The starting design is a 94-residue helical minibinder, and its target is a carrier domain-containing protein from Pseudomonadota.

Target sequence: MQHLEAVRNILGDVLNLGERKHTLTASSVLLGNIPELDSMAVVNVITALEEYFDFSVDDDEISAQTFETLGSLALFVEHKLSH

Starting design: SRLRRLRSENQRPLLRFHIVYNILLEEARDNPEARELAEEARELLDLAEYVDDEEFVIIFNRIQNAFDEVFRILAAEAAEEEEEEEEEEEEEEQ

Modelled complex:
């Protein structure tokens, strides 16, 4: 999974996880499992991804599956960059 | 170029809240309480563009609180499911 480390770092920065970001793996559940991941955090993560990877996210490109795990979020990034 | 920057800055977060709504509606589709909260937030999101500055702050905060309560409900459901799975595994091992 090519972008896992970068996405983990972005989550750690946006959510202010500090050393806790290192506990995140590709299978780590995000929604409902990370208290810091609230409504504004989702917005901020999307914005940070757009800025770091230099792409734009449309409203209909994101689903609950996209934010299910760190791995699914990293796969979303991989797909955006491949197209 | 006396454009109200505040309005432009608030427009972007409102558009992104549609994404939050879509995520939470999918996650909460089998939970009536969570669905009601997500729908209330959706209605407030539609209203936010038509209210004055003072009411906008109130509405925006209400949207966040409703969404964040859905997040809390989902976290509680995940914890219950984990507890139930542990109990089922123990019973099967007997």
């Amino acid at each position: 999974m090519q972008h896992l480390e970068a996405v983990r770092n972005i989550l750690g920065d946006v959510l202010n996880l500090g050393e806790r970001k290192h506990t995140l793996t590709a299978s780590s559940v995000l929604l409902g499992n990370i208290p810091e991941l609230d409504s504004m955090a989702v917005v901020n993560v999307i914005t940070a991804l757009e800025e770091y990877f230099d792409f734009s996210v449309d409203d209909d490109e994101i689903s609950a599956q996209t934010f299910e795990t760190l791995g699914s979020l990293a796969l979303f990034v991989e797909h955006k960059l491949s197209h | 170029s006396r454009l109200r920057r505040l309005r432009s800055e608030n427009q972007r977060p409102l558009l992104r809240f549609h994404i939050v709504y879509n995520i939470l509606l999918e996650e909460a589709r089998d939970n009536p309480e969570a669905r009601e909260l997500a729908e209330e937030a959706r209605e407030l999101l539609d209203l936010a563009e038509y209210v004055d500055d003072e009411e906008f702050v109130i509405i925006f905060n209400r949207i966040q609180n409703a969404f964040d309560e859905v997040f809390r409900i989902l976290a509680a459901e995940a914890a219950e499911e984990e507890e139930e799975e542990e109990e089922e595994e123990e019973e099967e091992e007997q």

The binder meets the target with helices 1 and 3. On helix 1, Phe17, Ile19, Val20 and Ile23 cover a largely nonpolar surface that includes the target's Leu31, Met40, Val42, Val43, Ile46 and Ile62. Binder Arg16 forms a salt bridge with target Glu50. On helix 3, Phe67, Asp68 and Phe71 gather around the target's Ser39.

All structures and binding outcomes here are computed, not measured. Each mutant is made from the best design so far, called the working design, and compared with it.

## Mutant 1

Do F17S, E27M and D68S together strengthen, weaken or preserve binding?

Result: They weaken it greatly, by this estimate. The mutant cannot be placed reliably on the target. Binder Phe17 had covered target Ser39, Met40 and Val43, Glu27 had touched target Ala64, and Asp68 had hydrogen-bonded to target Ser39. Losing the ring or those bonds could be costly, but the effects cannot be separated.

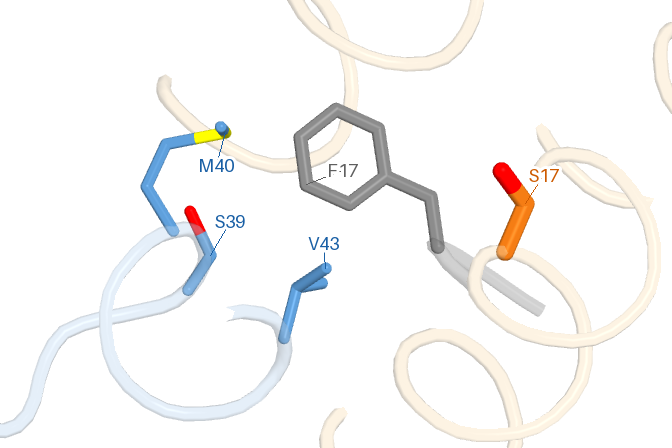
F17S beside target Ser39, Met40 and Val43, with the old side chain gray, the new one orange and target residues blue. In every panel, a dashed line is a polar contact in that particular model; a bond that most other predictions lack is treated as absent in the text.

## Mutant 2

With V20I and F67L, does the binder hold on any differently?

Result: Yes, it is predicted to lose much of its hold. No dependable pose emerges. Binder Val20 and Phe67 both lay against target Ser39, with Val20 also meeting Val42. Both mutations remain nonpolar, which suggests that shape matters here.

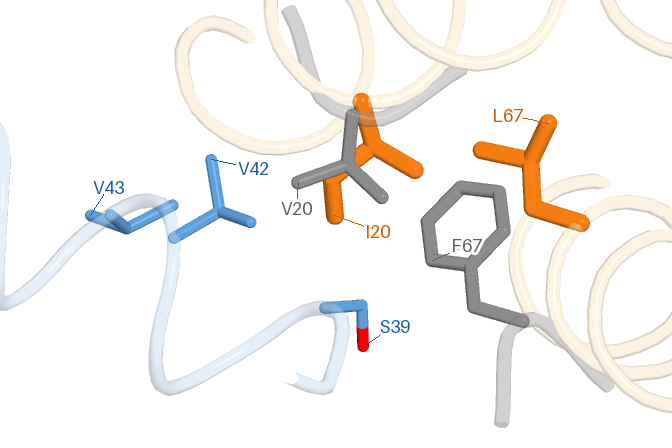
V20I and F67L near target Ser39, Val42 and Val43.

## Mutant 3

Following E26S, F67V and D68Y, how does the binder compare with the working design?

Result: Its predicted binding is far worse. The pose is again uncertain. Binder Glu26 had hydrogen-bonded to the backbone of target Ala64, and serine may be too short to do so. The other mutations reshape the binder's fit around target Ser39.

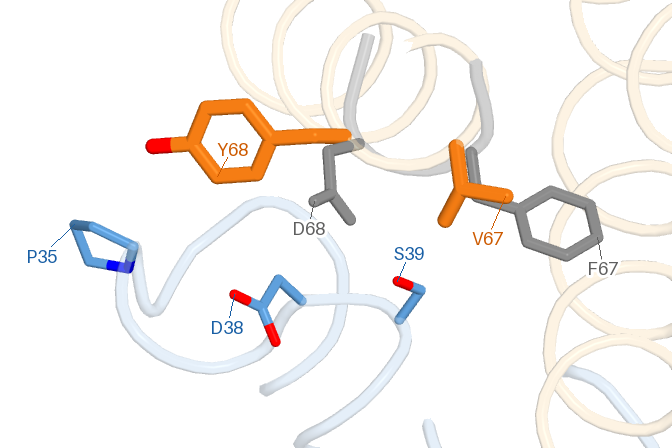
D68Y and F67V, laid onto the earlier design's pose, near target Pro35, Asp38 and Ser39.

## Mutant 4

Would ordering I19L, F67H and F71L together give a better binder?

Result: No, a much worse one is expected. Binder Ile19 had met target Ile46, Asp59 and Ile62, while Phe67 and Phe71 flanked target Ser39. Replacing both phenylalanines may undermine helix 3's contact, though without a trustworthy pose the cause stays open.

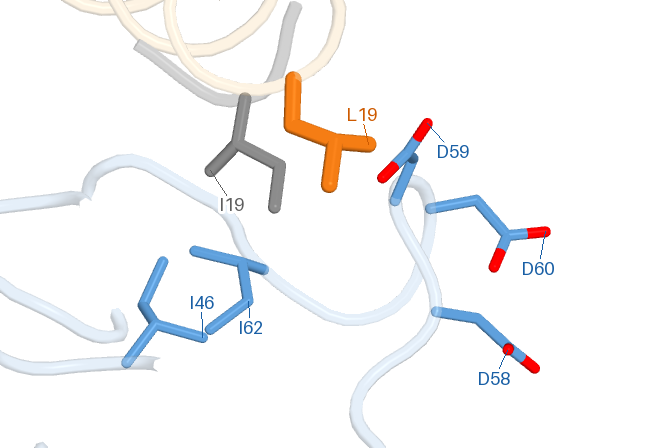
I19L, laid onto the earlier design's pose, near target Ile46, Asp59 and Ile62.

## Mutant 5

Does L15E strengthen, weaken or preserve binding?

Result: It strengthens binding, by this estimate. Binder position 15 only grazes target Asp59, before and after, so the contacts do not explain the gain. L15E joins the working design.

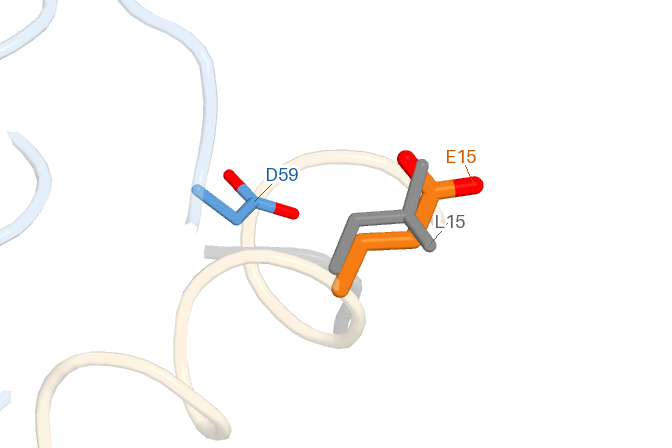
L15E beside target Asp59.

## Mutant 6

If we swap in Q64V, does the binder's hold change?

Result: Not really; the predicted hold is about the same. Binder Gln64 rested against target Met40, whereas valine just brushes target Ser39. Glutamine seems dispensable, but it stays in the working design.

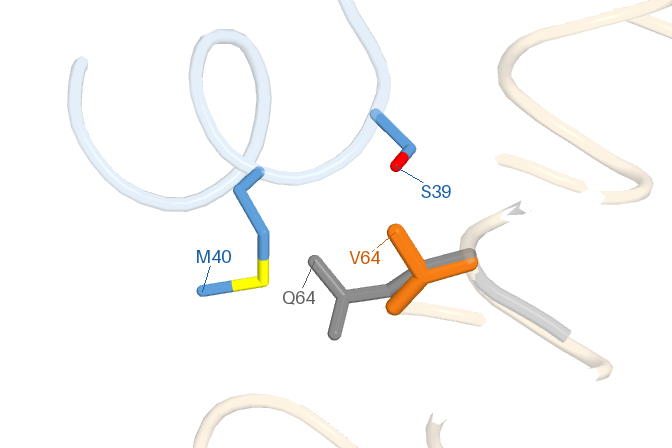
Q64V near target Ser39 and Met40.

## Mutant 7

Following E27A and A78R, how does the binder compare?

Result: It is predicted to bind better than the working design. Binder position 27 gives up contact with target Leu31 and most of its contact with Ala64. Binder Ala78 scarcely reached target Gly32, but the longer arginine lies against target Val29 and Asn33. Added reach and less negative charge may both suit this acidic target. Both mutations are carried forward.

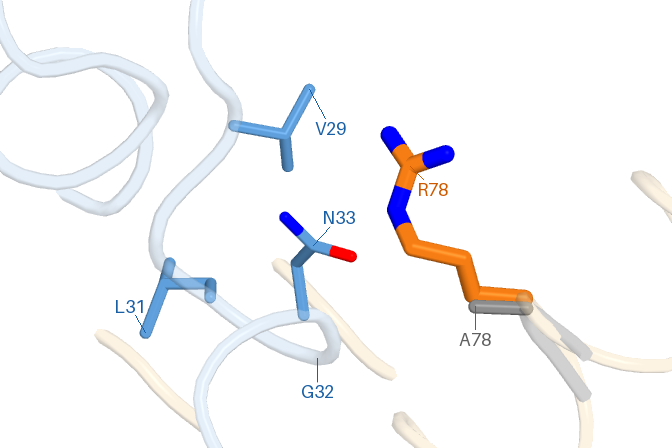
A78R near target Val29, Leu31, Gly32 and Asn33.

## Mutant 8

Would ordering E15H with A27I give a better binder?

Result: No, the prediction is for a far worse one. Binder His15 gains a hydrogen bond to target Asp59, and Ile27 reaches target Leu31. However, binder Ile23 loses Leu31, Phe71 loses target Leu37, and Arg12 loses its salt bridge to target Glu50. The new contacts may come at the expense of established ones.

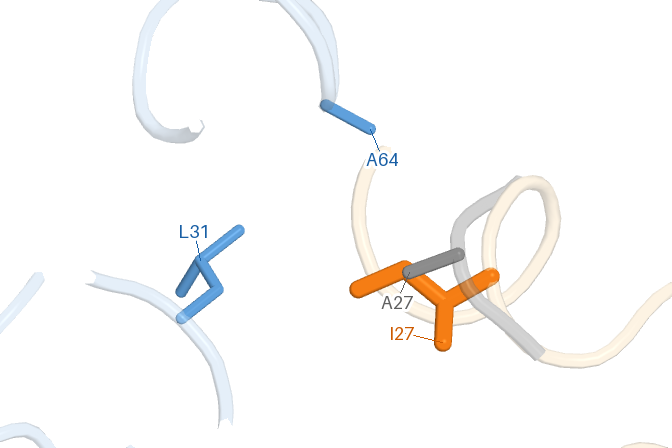
A27I near target Leu31 and Ala64.

## Mutant 9

Do R16L, E49N and L74I together strengthen, weaken or preserve binding?

Result: They strengthen it, by this estimate. Binder Leu16 keeps arginine's contacts with target Val43 and Ile46 but gives up the salt bridge to Glu50. Leucine plausibly suits that nonpolar patch, and binder Arg12 gains a hydrogen bond to the backbone of target Val57. Binder position 49 makes no lasting contact, and 74 still only skims target Gly32. All three mutations are carried forward, with none singled out.

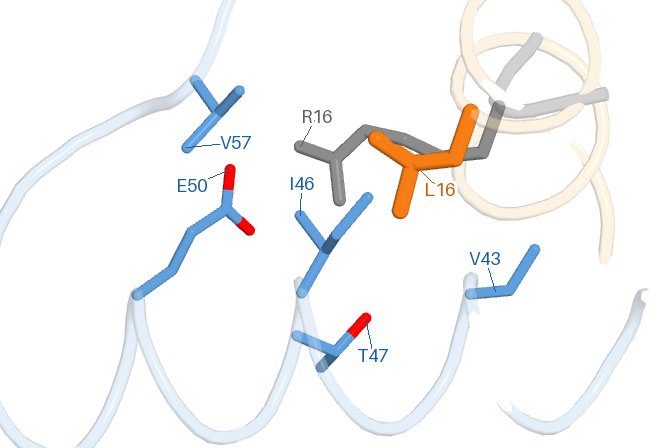
R16L near target Val43, Ile46 and Glu50.

## Mutant 10

If we swap in F17L, does the binder hold on differently?

Result: Yes, its modelled hold drops sharply. Binder Phe17 spanned target Ser39, Met40 and Val43, while leaucine keeps no stable contact. Binder Pro13, Leu16 and Val20 also lose contacts. The broad ring appears to seat this stretch of helix 1.

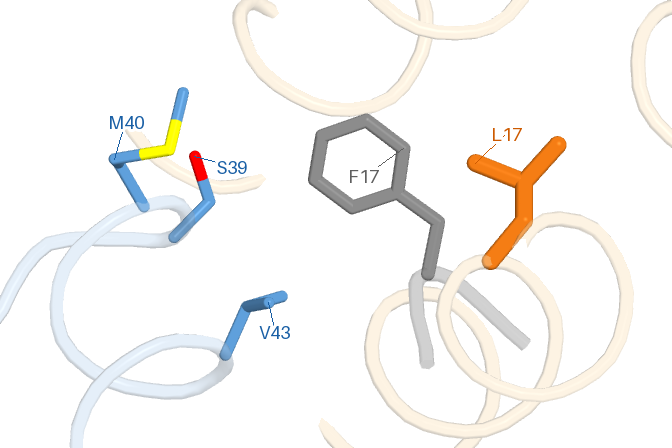
F17L beside target Ser39, Met40 and Val43.

## Mutant 11

Following F17L, E26Q and F67L, how does the binder compare?

Result: It is expected to bind far worse. Binder Gln26 retains the hydrogen bond to target Ala64's backbone and adds contact with Ser63. Binder Leu67 still meets target Ser39, but Leu17 hardly reaches target Val43. F17L alone caused a large drop and could account for this one.

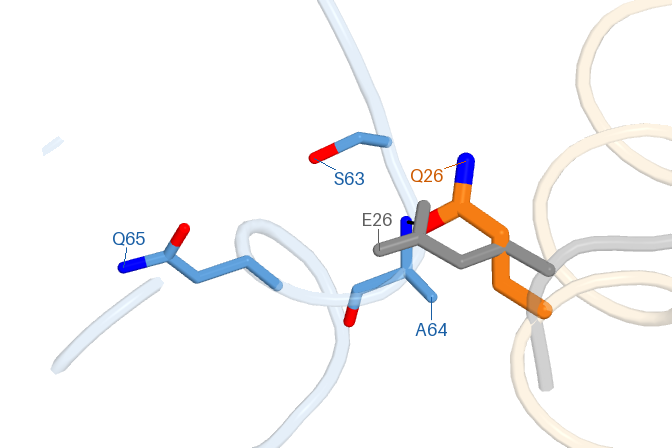
E26Q near target Ser63, Ala64 and Gln65.

## Mutant 12

Would ordering V20M with F60V give a better binder?

Result: No, a much worse one is predicted. Binder Met20 keeps valine's contacts with target Ser39 and Val42, but Val60 cannot reach target Met40 as phenylalanine did. Binder Phe17 also loses Ser39 and Met40. Crowding at 20 or lost support at 60 might dislodge the ring.

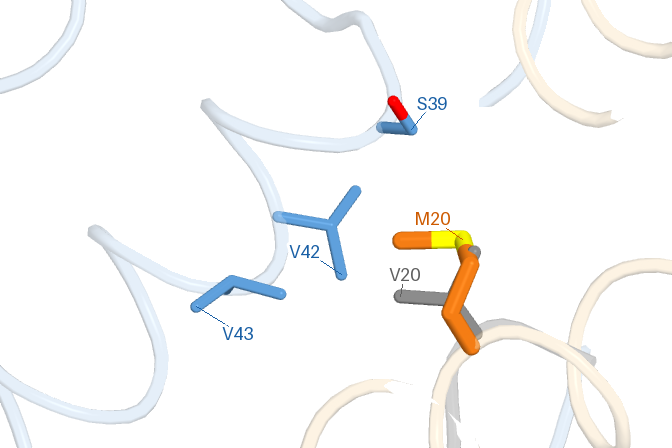
V20M near target Ser39, Val42 and Val43.

## Mutant 13

In the current working design, does Q64V strengthen, weaken or preserve binding?

Result: It preserves binding, by this estimate. This time binder Val64 keeps glutamine's contact with target Met40, although binder His18 leaves target Asp59. Glutamine's amide seems unnecessary. The mutation is not adopted.

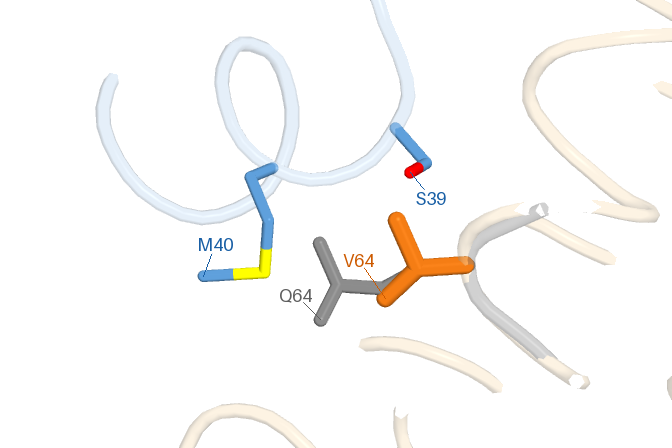
Q64V beside target Ser39 and Met40.

## Mutant 14

With F17L and N22R, does the binder's hold change?

Result: Yes, the computed hold is far weaker. Binder Leu17 again lacks lasting contact. Binder Asn22 had hydrogen-bonded to target Asp59's backbone, whereas arginine only brushes that loop. The missing ring is probably explanation enough.

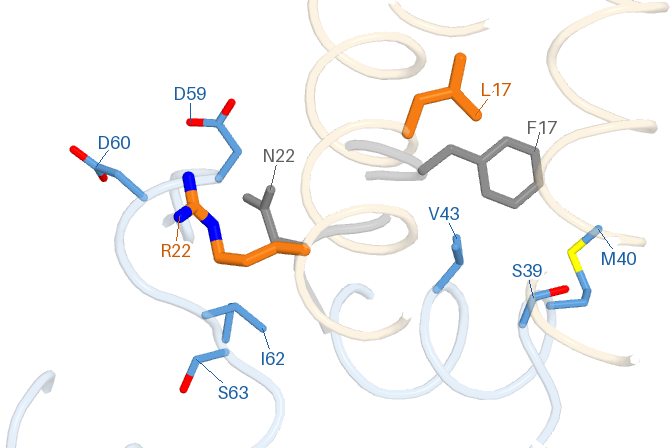
N22R and F17L near target Ser39, Met40, Val43 and Asp59.

## Mutant 15

Following Y50S, how does the binder compare?

Result: It is predicted to bind comparably. Binder position 50 sits in a loop, where neither side chain engages the target consistently. Tyrosine stays.

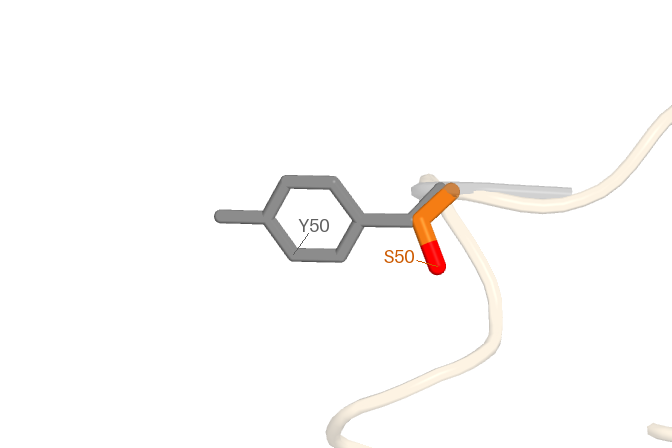
Y50S, with no target residue close enough to be drawn.

## Mutant 16

Would ordering H18Y, Q64W and F71I together give a better binder?

Result: No, a far worse one is expected. Binder Tyr18 loosens histidine's contact with target Asp59, and Ile71 loses phenylalanine's reach to target Leu37 and Val42. Binder Trp64 spreads over target Ser39, Met40 and Val43, while Phe17 loses Ser39 and Met40. Tryptophan may compete for Phe17's site, though its effect is not isolated.

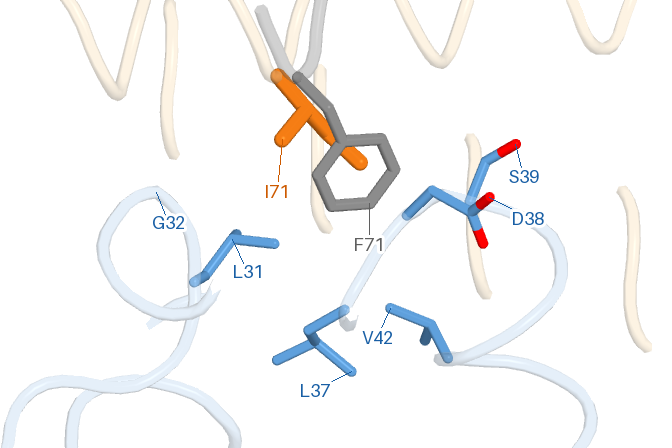
F71I near target Leu31, Leu37, Ser39 and Val42.

## Mutant 17

Do L16H and I74V together strengthen, weaken or preserve binding?

Result: They weaken it, by this estimate. Binder His16 still meets target Val43 and Ile46 and adds a hydrogen bond to Glu50, but binder Arg12 loses its bond to target Val57. Binder Val74 drops isoleucine's faint contact with target Gly32. Position 16 may favor a nonpolar side chain, although either mutation could be responsible.

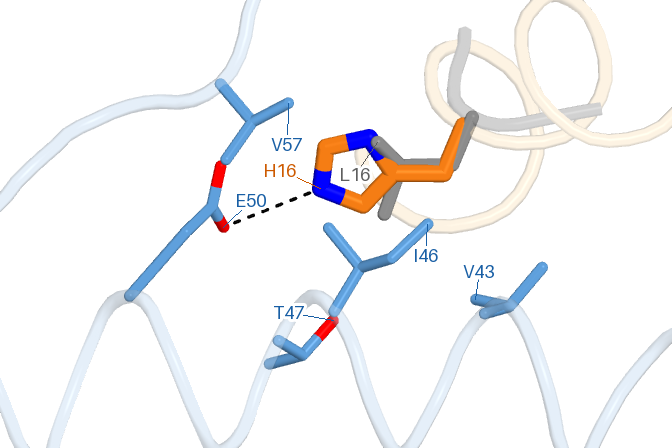
L16H near target Val43, Ile46, Glu50 and Val57.

## Mutant 18

If we swap in N22R alone, does the binder hold on differently?

Result: Not really; the modelled hold is much as before. Binder Arg22 keeps the hydrogen bond to target Asp59's backbone and adds contact with Asp60, while binder His18 and Arg78 each lose some contact. This points to F17L as the problem in mutant 14. Asparagine stays.

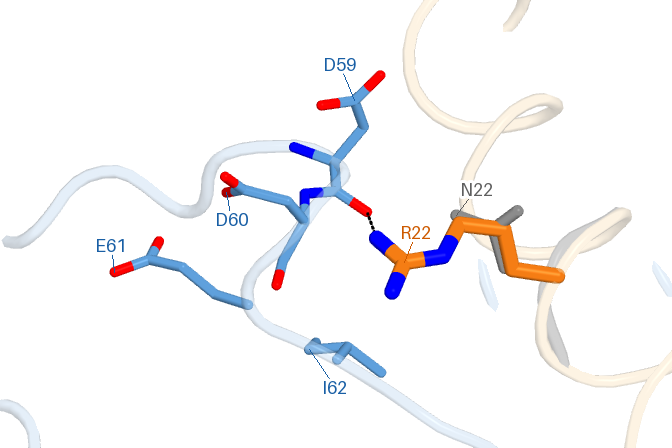
N22R near target Asp59, Asp60, Glu61 and Ile62.

## Mutant 19

Following I19G, how does the binder compare?

Result: Its predicted binding is comparable. Removing the binder's side chain loses target Ile46 and leaves only slight contact with Asp59 and Ile62. New contacts from binder Pro13 to target Met40 and binder Ile23 to target Ser63 might compensate, but the tolerance is not clearly explained. Isoleucine stays.

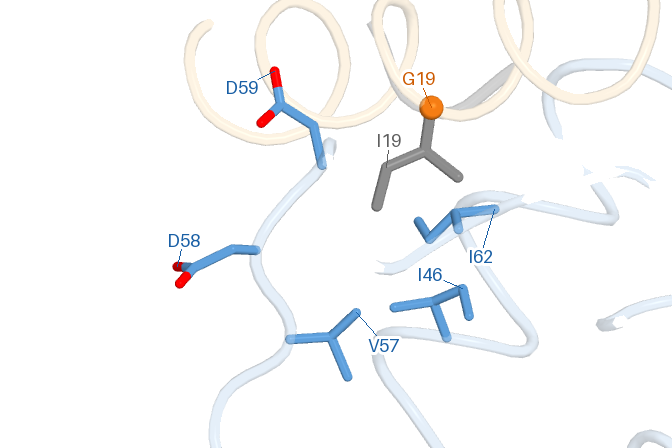
I19G near target Ile46, Asp59 and Ile62.

## The final design

The best design overall is mutant 9, carrying L15E, R16L, E27A, E49N, L74I and A78R. It has a confidently modelled interface and is predicted to bind far better than the starting design.

Final sequence: SRLRRLRSENQRPLELFHIVYNILLEAARDNPEARELAEEARELLDLANYVDDEEFVIIFNRIQNAFDEVFRIIAAERAEEEEEEEEEEEEEEQ

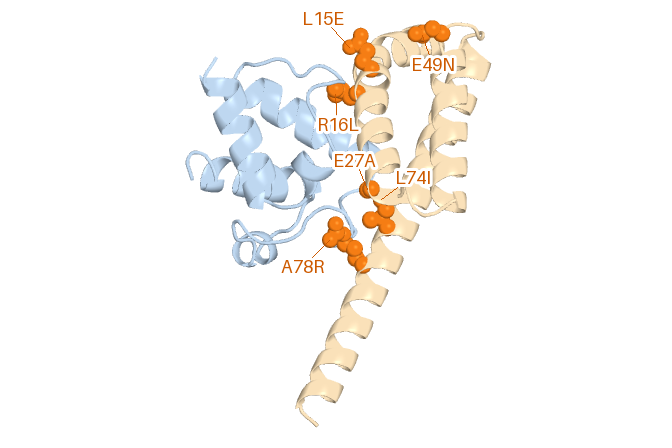
The final complex, with the target pale blue, the binder pale orange and side chains that differ from the start as orange spheres.

## What this target wants

The predictions favor nonpolar coverage of the target helix from Ser39 to Ile46. Binder Phe17 has the clearest support, since even leucine in its place is very costly. Around it, the favored design has leucine at 16, compact valine at 20, isoleucine at 23 and phenylalanines at 60, 67 and 71. Evidence for these is less direct, coming from combined mutations or, for Ile23, contacts alone.

Polar binder residues border this core. Arg12 pairs with target Glu50, while Asn22, Glu26, Asp68 and Arg78 hydrogen-bond to the backbone of target Asp59, Ala64, Ser39 and Leu31, respectively. The predictions also favor glutamate over leucine at binder position 15, and tolerate Gly19, Arg22, Ser50 or Val64 individually.

They argue against shrinking binder Phe17 and, more tentatively, against added bulk at 20, 27 or 64. An extra hydrogen bond or contact is no assurance of better predicted binding when established contacts are lost.